# Fitting a helical minibinder to an NTF2 family protein

A tryptophan on a β-strand marked the binding site on the target, a nuclear transport factor 2 (NTF2) family protein from Halalkalibacter oceani. It shared the site with several methionines and acidic residues.

Target sequence: MTNDETFIREFDQAFTSGNLTWIAEHVVEDIEWTVIGEPALKGKQALLDGISQMMAQPLEEHQLLRVVANQQWAVVEGTMEMEVEQGIRHAFSVCDLYDLEDGKVKALTTYVVDRGEVK

Starting minibinder, 91 residues: SLRRIQRNAVRQMRRIVREGIRNGESRRTVRRRLRRVINQSLRDVDEYFDDDGDDDDDDRRRAYVGIRFFFYFFAALLLLVLDREQRRRSQ

In silico complex, binder last:
């Protein structure tokens, strides 16, 4: 596993665990997070606030499948589950594209696909 | 509390998507209804912070931004559920 891949896995872990101090040290001030189909979240503080609020919903069964990274960009394929209706969970496939600059994340672009109800 | 406002919004958004699927409503119609709930819920957040909050304008703005992002993100996931159901019915 390369150093760049290790960084991306650390970033994902910090993001999903809400380690806001670590995230703040590893993103640029004008970072943008875009979930395709929705408006971008712009700025470091807005990102930290968004991550903090994401922890209000359970994020279970989160796994990274493939990570490809160098010093300029990365692609991460992963999965997650979420309760979309009382008692009904769906699995989602996630693809995250990272733009990197000097060891920090400059932009994050997320594609999400619903894989349907989890039995 | 802010958590109660959030839970109520989530419940309403789930209902909107469930009814949209049942009634065969378009993505555009369902998104519009979701946006209406989000806007009302964000007004409730503003009112929550207006209860004698003194000099916490930055804290208020940060909480507002975070909750707004959560609402849009959750709505986006629910619209993916709608899209999947529409594709299944068209097969």
């Amino acid at each position: 596993m390369t150093n760049d891949e290790t960084f991306i896995r650390e970033f994902d872990q910090a993001f999903t665990s809400g380690n806001l101090t670590w995230i703040a040290e590893h993103v640029v001030e004008d970072i943008e997070w875009t979930v395709i189909g929705e408006p971008a979240l712009k700025g470091k503080q807005a990102l930290l606030d968004g991550i903090s609020q994401m922890m209000a919903q359970p994020l279970e069964e989160h796994q990274l499948l493939r990570v490809v990274a160098n010093q300029q960009w990365a692609v991460v394929e992963g999965t997650m589950e979420m309760e979309v209706e009382q008692g009904i969970r769906h699995a989602f496939s996630v693809c995250d594209l990272y733009d990197l600059e000097d060891g920090k994340v400059k932009a994050l672009t997320t594609y999400v696909v619903d894989r349907g109800e989890v039995k | 509390s802010l958590r109660r406002i959030q839970r109520n919004a989530v419940r309403q958004m789930r209902r909107i998507v469930r009814e949209g699927i049942r009634n065969g409503e378009s993505r555009r119609t369902v998104r519009r209804r979701l946006r209406r709930v989000i806007n009302q819920s964000l007004r409730d957040v503003d009112e929550y912070f207006d209860d004698d909050g003194d000099d916490d304008d930055d804290d208020r703005r940060r909480a507002y931004v975070g909750i707004r992002f959560f609402f849009y993100f959750f709505a986006a996931l629910l619209l993916l559920v709608l899209d999947r159901e529409q594709r299944r019915r068209s097969q």

Every structure and effect on binding described here came from computation rather than experiment. Each step made one or two replacements in the incumbent, the best binder up to that point.

## 1. R14Q and F69V

Binder R14, in helix 1, hydrogen-bonded to the backbone of target E83 and V84 and lay against V84 and E85. F69, in helix 3, touched target W33, L41, G50 and M54. For this binder, the pair was predicted to help binding greatly, and both were carried forward.

Q14 kept the packing without the hydrogen bonds, while V69 touched just L41 and G50. A smaller side chain may have let helix 3 settle against the target helix at G50, though neither replacement was tested alone.

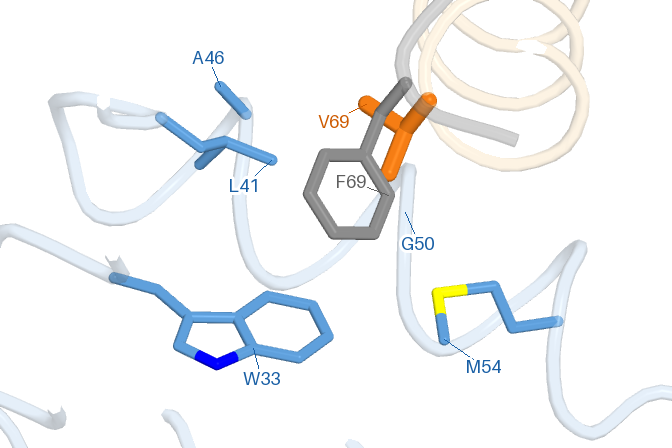
F69V near target W33, L41, G50 and M54, with the old side chain gray, the new one orange and target residues blue. In every panel, a dashed line is a polar contact in that particular model; a bond that most other predictions lack is treated as absent in the text.

## 2. Q14N and L79I

Binder Q14 rested on target V84 and E85, while L79 in helix 3 had no lasting target contact. Predicted binding after these replacements was sharply reduced, and the incumbent stayed.

N14 touched E85 and hydrogen-bonded to the V84 backbone, I79 remained unengaged, and binder F74 reached V84. The shorter amide may have fitted less well, but the contacts did not clearly explain the drop.

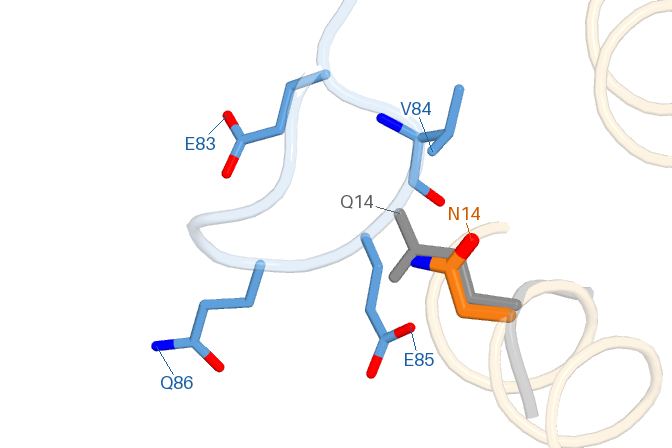
Q14N beside target E83, V84, E85 and Q86.

## 3. F73V

F73, in binder helix 3, leaned on target M54. The computed outcome of F73V was a gain in binding, making this variant the incumbent.

V73 still met M54. Binder Q14 gained a hydrogen bond to the target's E83 backbone, and binder L77 reached target V112. Removing the ring plausibly let the rest of the interface seat better.

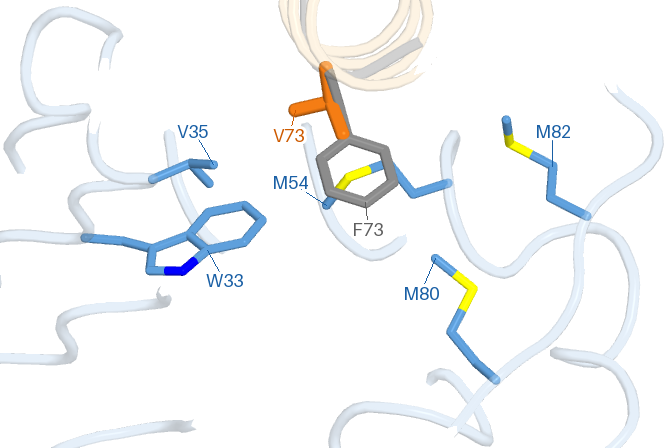
F73V among target W33, V35, M54, M80 and M82.

## 4. R11Q

R11, in binder helix 1, made no persistent contact with the target. With R11Q, the target was expected to be held about equally tightly, and the incumbent was retained.

Q11 found no partner either, which probably explained why removing the charge mattered little.

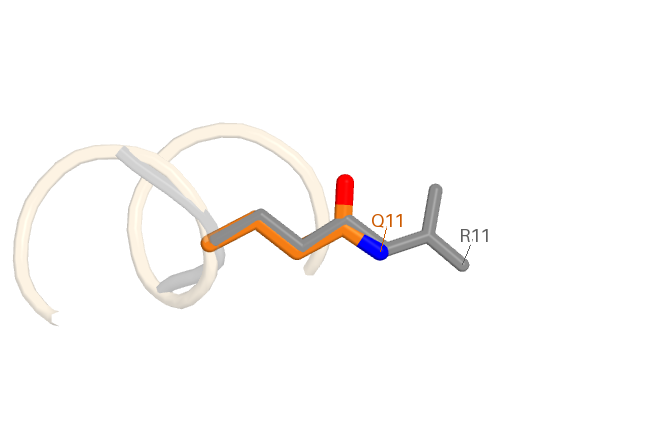
R11Q, with no target residue near enough to draw.

## 5. L80Y

L80, in binder helix 3, sat against target V112. For this binder, L80Y hindered predicted binding and was dropped.

Y80 kept V112 and hydrogen-bonded to the target's I36 backbone. Binder V81 reached target F92, but binder Q14 lost its bond to E83. Accommodating the larger ring may have cost more than the new bond returned.

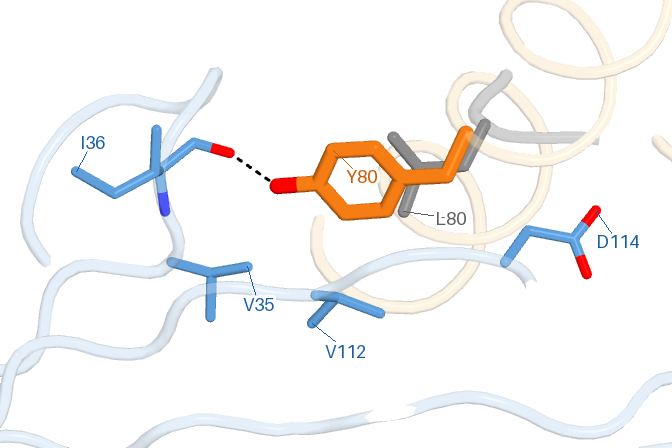
L80Y near target V35, I36, V112 and D114.

## 6. I67T and L78R

In binder helix 3, I67 touched target Q53 and L78 touched target V84. Modelled binding after the pair was greatly reduced, so neither was kept.

The variant could not be placed reliably on the target, leaving its contacts unknown. Burying a charge against V84 was one possible cause, and threonine's weaker preference for helices another.

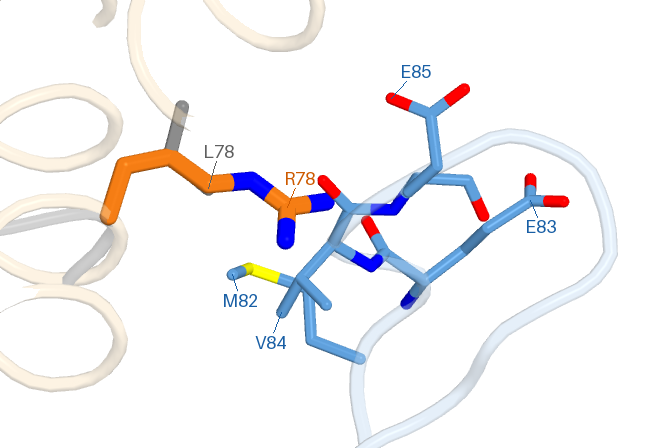
L78R overlaid on the earlier design's pose, near target M82, E83, V84 and E85.

## 7. V81A

V81, in binder helix 3, nestled against target V84 and H90. The predicted outcome of V81A was a large loss of binding, and valine stayed.

A81 gave up that packing and made a backbone hydrogen bond to target D114. A methyl group was probably too small to fill the space.

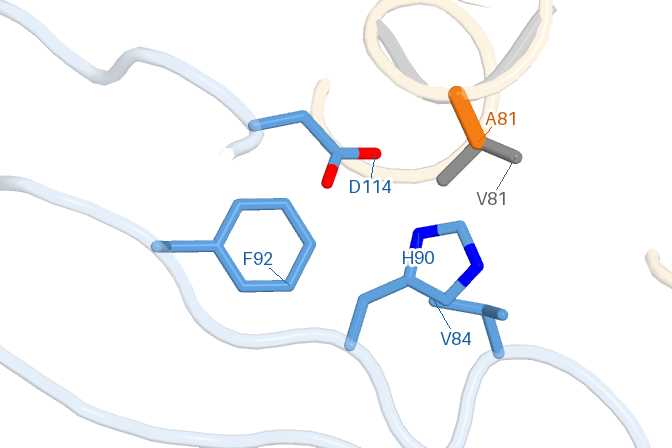
V81A among target V84, H90, F92 and D114.

## 8. Q6F

Q6, in binder helix 1, hydrogen-bonded to target Q53. With Q6F, the target was expected to be held far more weakly, so the incumbent stood.

F6 only grazed target Q53 and Q57. Binder Q14 switched its hydrogen bond from the E83 backbone to that of V84, and binder R18 stopped packing against target E85. The ring apparently offered little in exchange for a polar interaction.

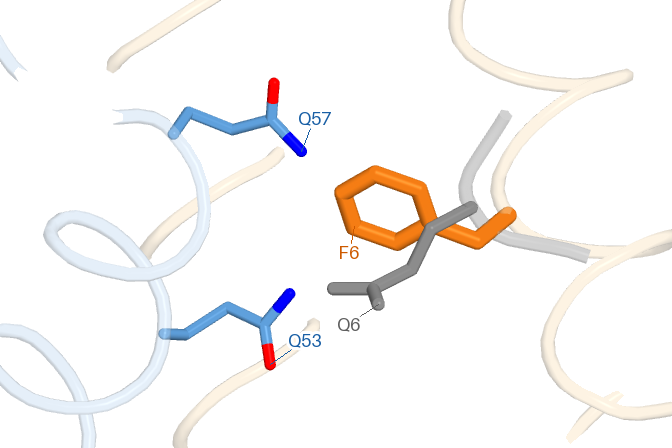
Q6F beside target Q53 and Q57.

## 9. R18S and I67R

R18, in binder helix 1, lay against target E85 and formed a salt bridge with it, while binder I67 touched target Q53. For this binder, the pair severely hindered computed binding and was discarded.

S18 still touched E85, with a hydrogen bond in place of the salt bridge, and R67 stayed on Q53. Losing the charge pair may have hurt, although R67 could also have contributed.

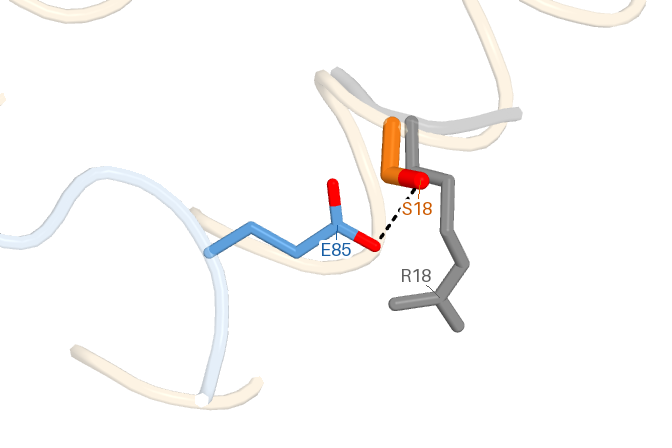
R18S beside target E85.

## 10. A76L and V81L

In binder helix 3, A76 met target E38, and V81 met target V84 and H90. Predicted binding after these replacements was much reduced, and neither went forward.

No dependable bound arrangement emerged. Either leucine might have crowded a spot suited to a smaller residue.

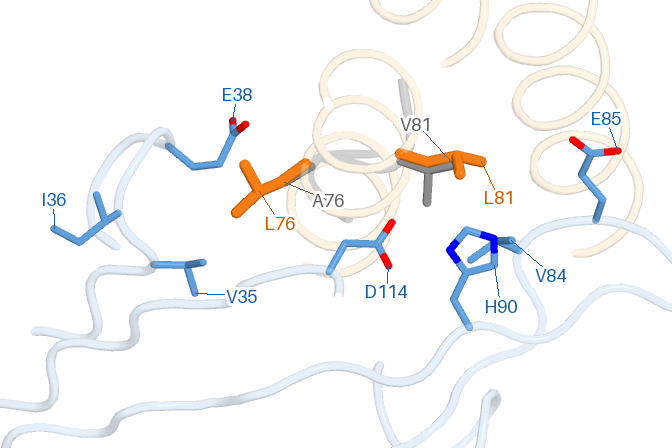
V81L and A76L near target E38, V84, H90 and D114.

## 11. R18K and G66R

Binder R18 paired with target E85, while G66 in helix 3 only brushed target D49, G50 and Q53. The modelled outcome was a large loss of binding, leaving the incumbent in place.

K18 preserved the packing and salt bridge, and R66 skimmed target S52 and Q53. Binder F70 reached target Q57, but binder V65, I67 and V69 lost target D49, Q53 and M54, respectively. This suggested that bulk at position 66 pushed the helices apart, though the replacements were not separated.

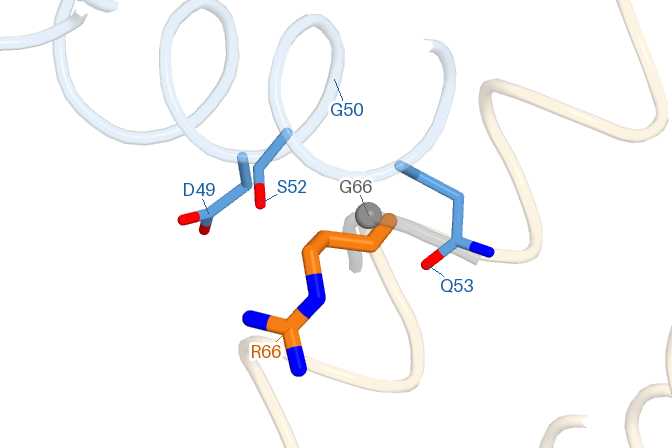
G66R facing target D49, G50, S52 and Q53.

## 12. V69M

In the incumbent, V69 touched target L41, G50 and M54. With V69M, the predicted hold on the target was far weaker, and valine was retained.

M69 kept those partners and added target W33, while binder Q14 gained a hydrogen bond to the V84 backbone. These added contacts did not explain the loss; perhaps the longer, flexible chain fitted less snugly.

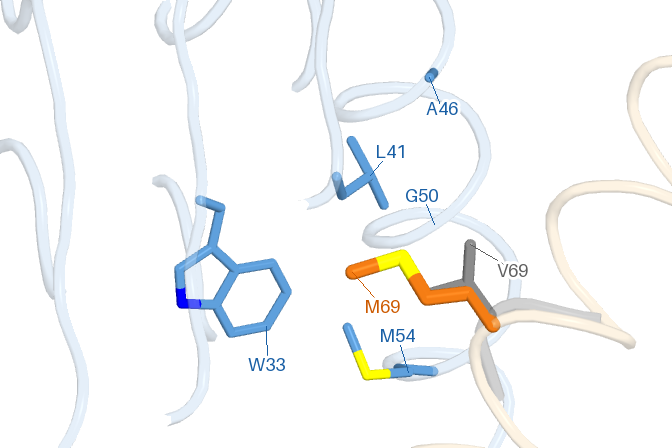
V69M among target W33, L41, G50 and M54.

## 13. I67L and F70I

In binder helix 3, I67 rested on target Q53 and F70 on target M54. For this binder, the pair was predicted to hinder binding greatly and was set aside.

L67 kept Q53, I70 touched Q53 and M54, and binder R61 met target Q45 and salt-bridged to D49. However, binder R62 lost D49, and binder V69 and V73 both lost M54. The altered shapes may have shifted helix 3 on that methionine.

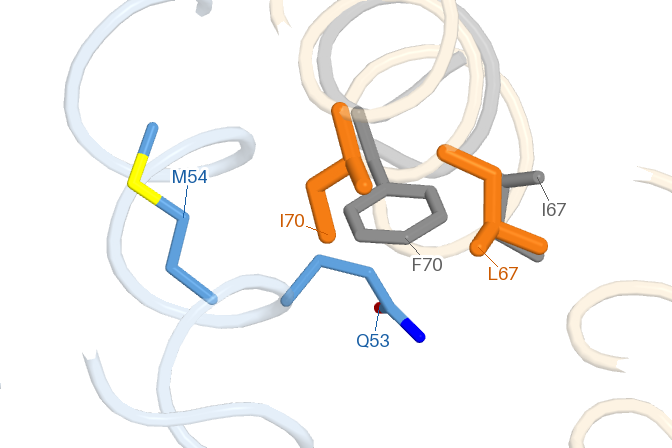
F70I and I67L beside target Q53 and M54.

## 14. V69L and F70H

Binder V69 contacted target L41, G50 and M54, with neighboring F70 also on M54. Computed binding after the pair was sharply reduced, and the incumbent remained.

L69 kept only L41 and G50, while H70 touched and hydrogen-bonded to target Q57. Binder Q6 lost its bond to Q53, and binder V65 lost target A46. Trading nonpolar cover on M54 for a polar contact was probably unfavorable.

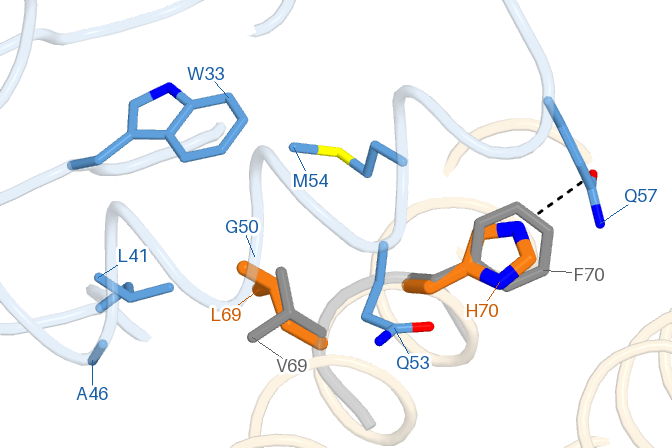
V69L and F70H near target L41, G50, M54 and Q57.

## 15. V65L

V65, in binder helix 3, lay against target A46 and D49. The predicted outcome of V65L was a loss of binding, so it was not kept.

L65 merely grazed D49, and binder Q14 lost its bond to the target's E83 backbone. Compact valine seemed to match this helical surface better.

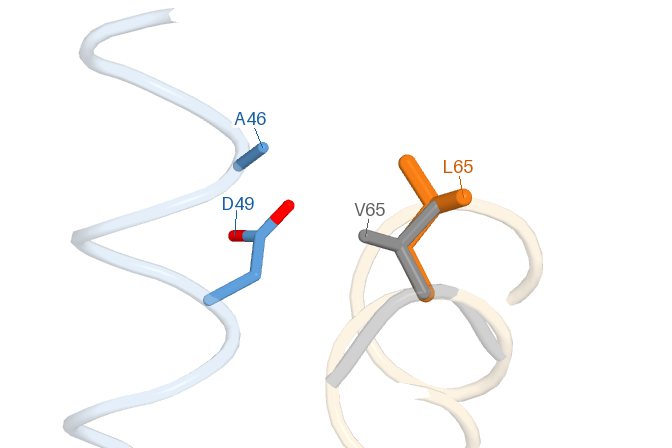
V65L beside target A46 and D49.

## 16. Q6Y

Binder Q6 formed a hydrogen bond with target Q53. With Q6Y, the target was expected to be held much more weakly, and the incumbent stayed.

Y6 leaned on target Q57 instead, and binder V69, F70 and V73 all lost target M54. As with phenylalanine, a ring seemed a poor substitute for a flexible partner to Q53.

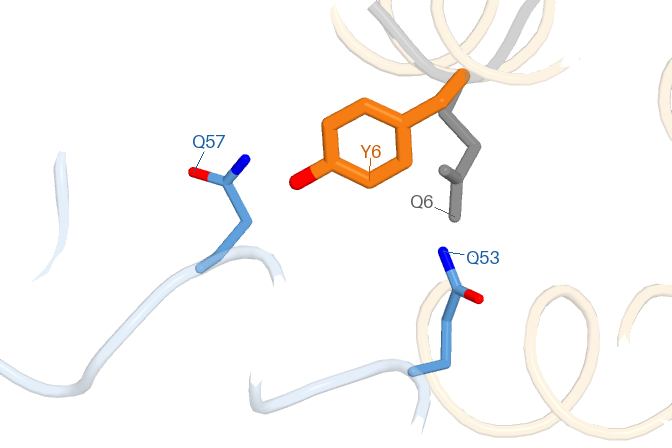
Q6Y near target Q53 and Q57.

## 17. Q6R and Y72V

Binder Q6 hydrogen-bonded to target Q53, while Y72 in helix 3 had no stable target contact. For this binder, the pair helped predicted binding, and both were adopted.

R6 hydrogen-bonded to both the side chain and backbone of Q53, and V72 met target E38. Arginine's reach, valine's new packing or both could have supplied the gain.

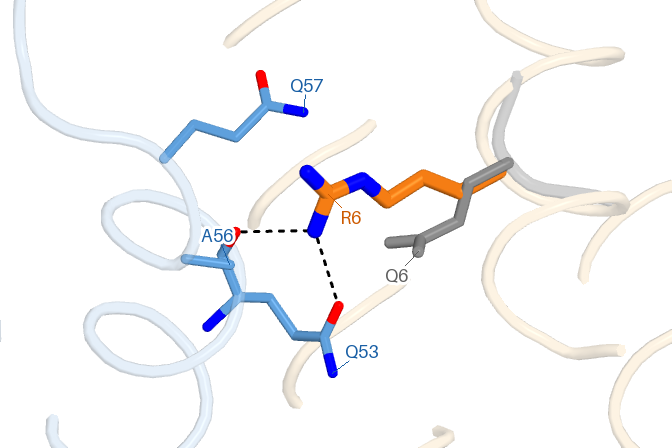
Q6R near target Q53, A56 and Q57.

## What the predictions favored

The best design came from step 17 and carried Q6R, R14Q, F69V, Y72V and F73V. Its interface was modelled with confidence, and its predicted binding was far better than at the start.

Final sequence: SLRRIRRNAVRQMQRIVREGIRNGESRRTVRRRLRRVINQSLRDVDEYFDDDGDDDDDDRRRAYVGIRVFFVVFAALLLLVLDREQRRRSQ

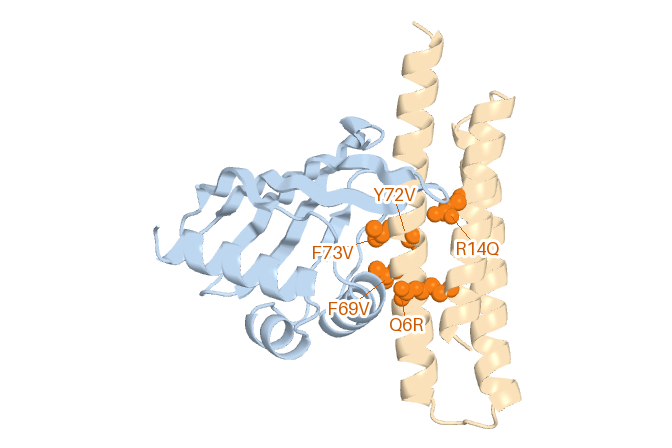
The final complex, with the target pale blue, the binder pale orange and side chains that differ from the start as orange spheres.

The predictions favored a closely fitted nonpolar face on binder helix 3. Compact valines at 65, 69 and 73, together with F70, covered the target from A46 to M54, with V73 also reaching W33. Binder F74, L77, L78, L80 and V81 covered the strand patch of target M80, M82, V84, H90, F92 and V112.

Around that core, the favored design used long polar side chains. Binder R6 and Q14 hydrogen-bonded to target Q53 and the E83 backbone, while binder R18 and R31 formed salt bridges with target E85 and E38.

Single replacements argued against aromatic rings at binder position 6, leucine at 65, methionine at 69, tyrosine at 80 and alanine at 81. Paired ones argued less directly against bulk at 66, 76 or 81, charge at 78, and giving up I67, F70 or the positive charge at 18. Matching side-chain size to the available space appeared to serve predicted binding better than simply adding contacts.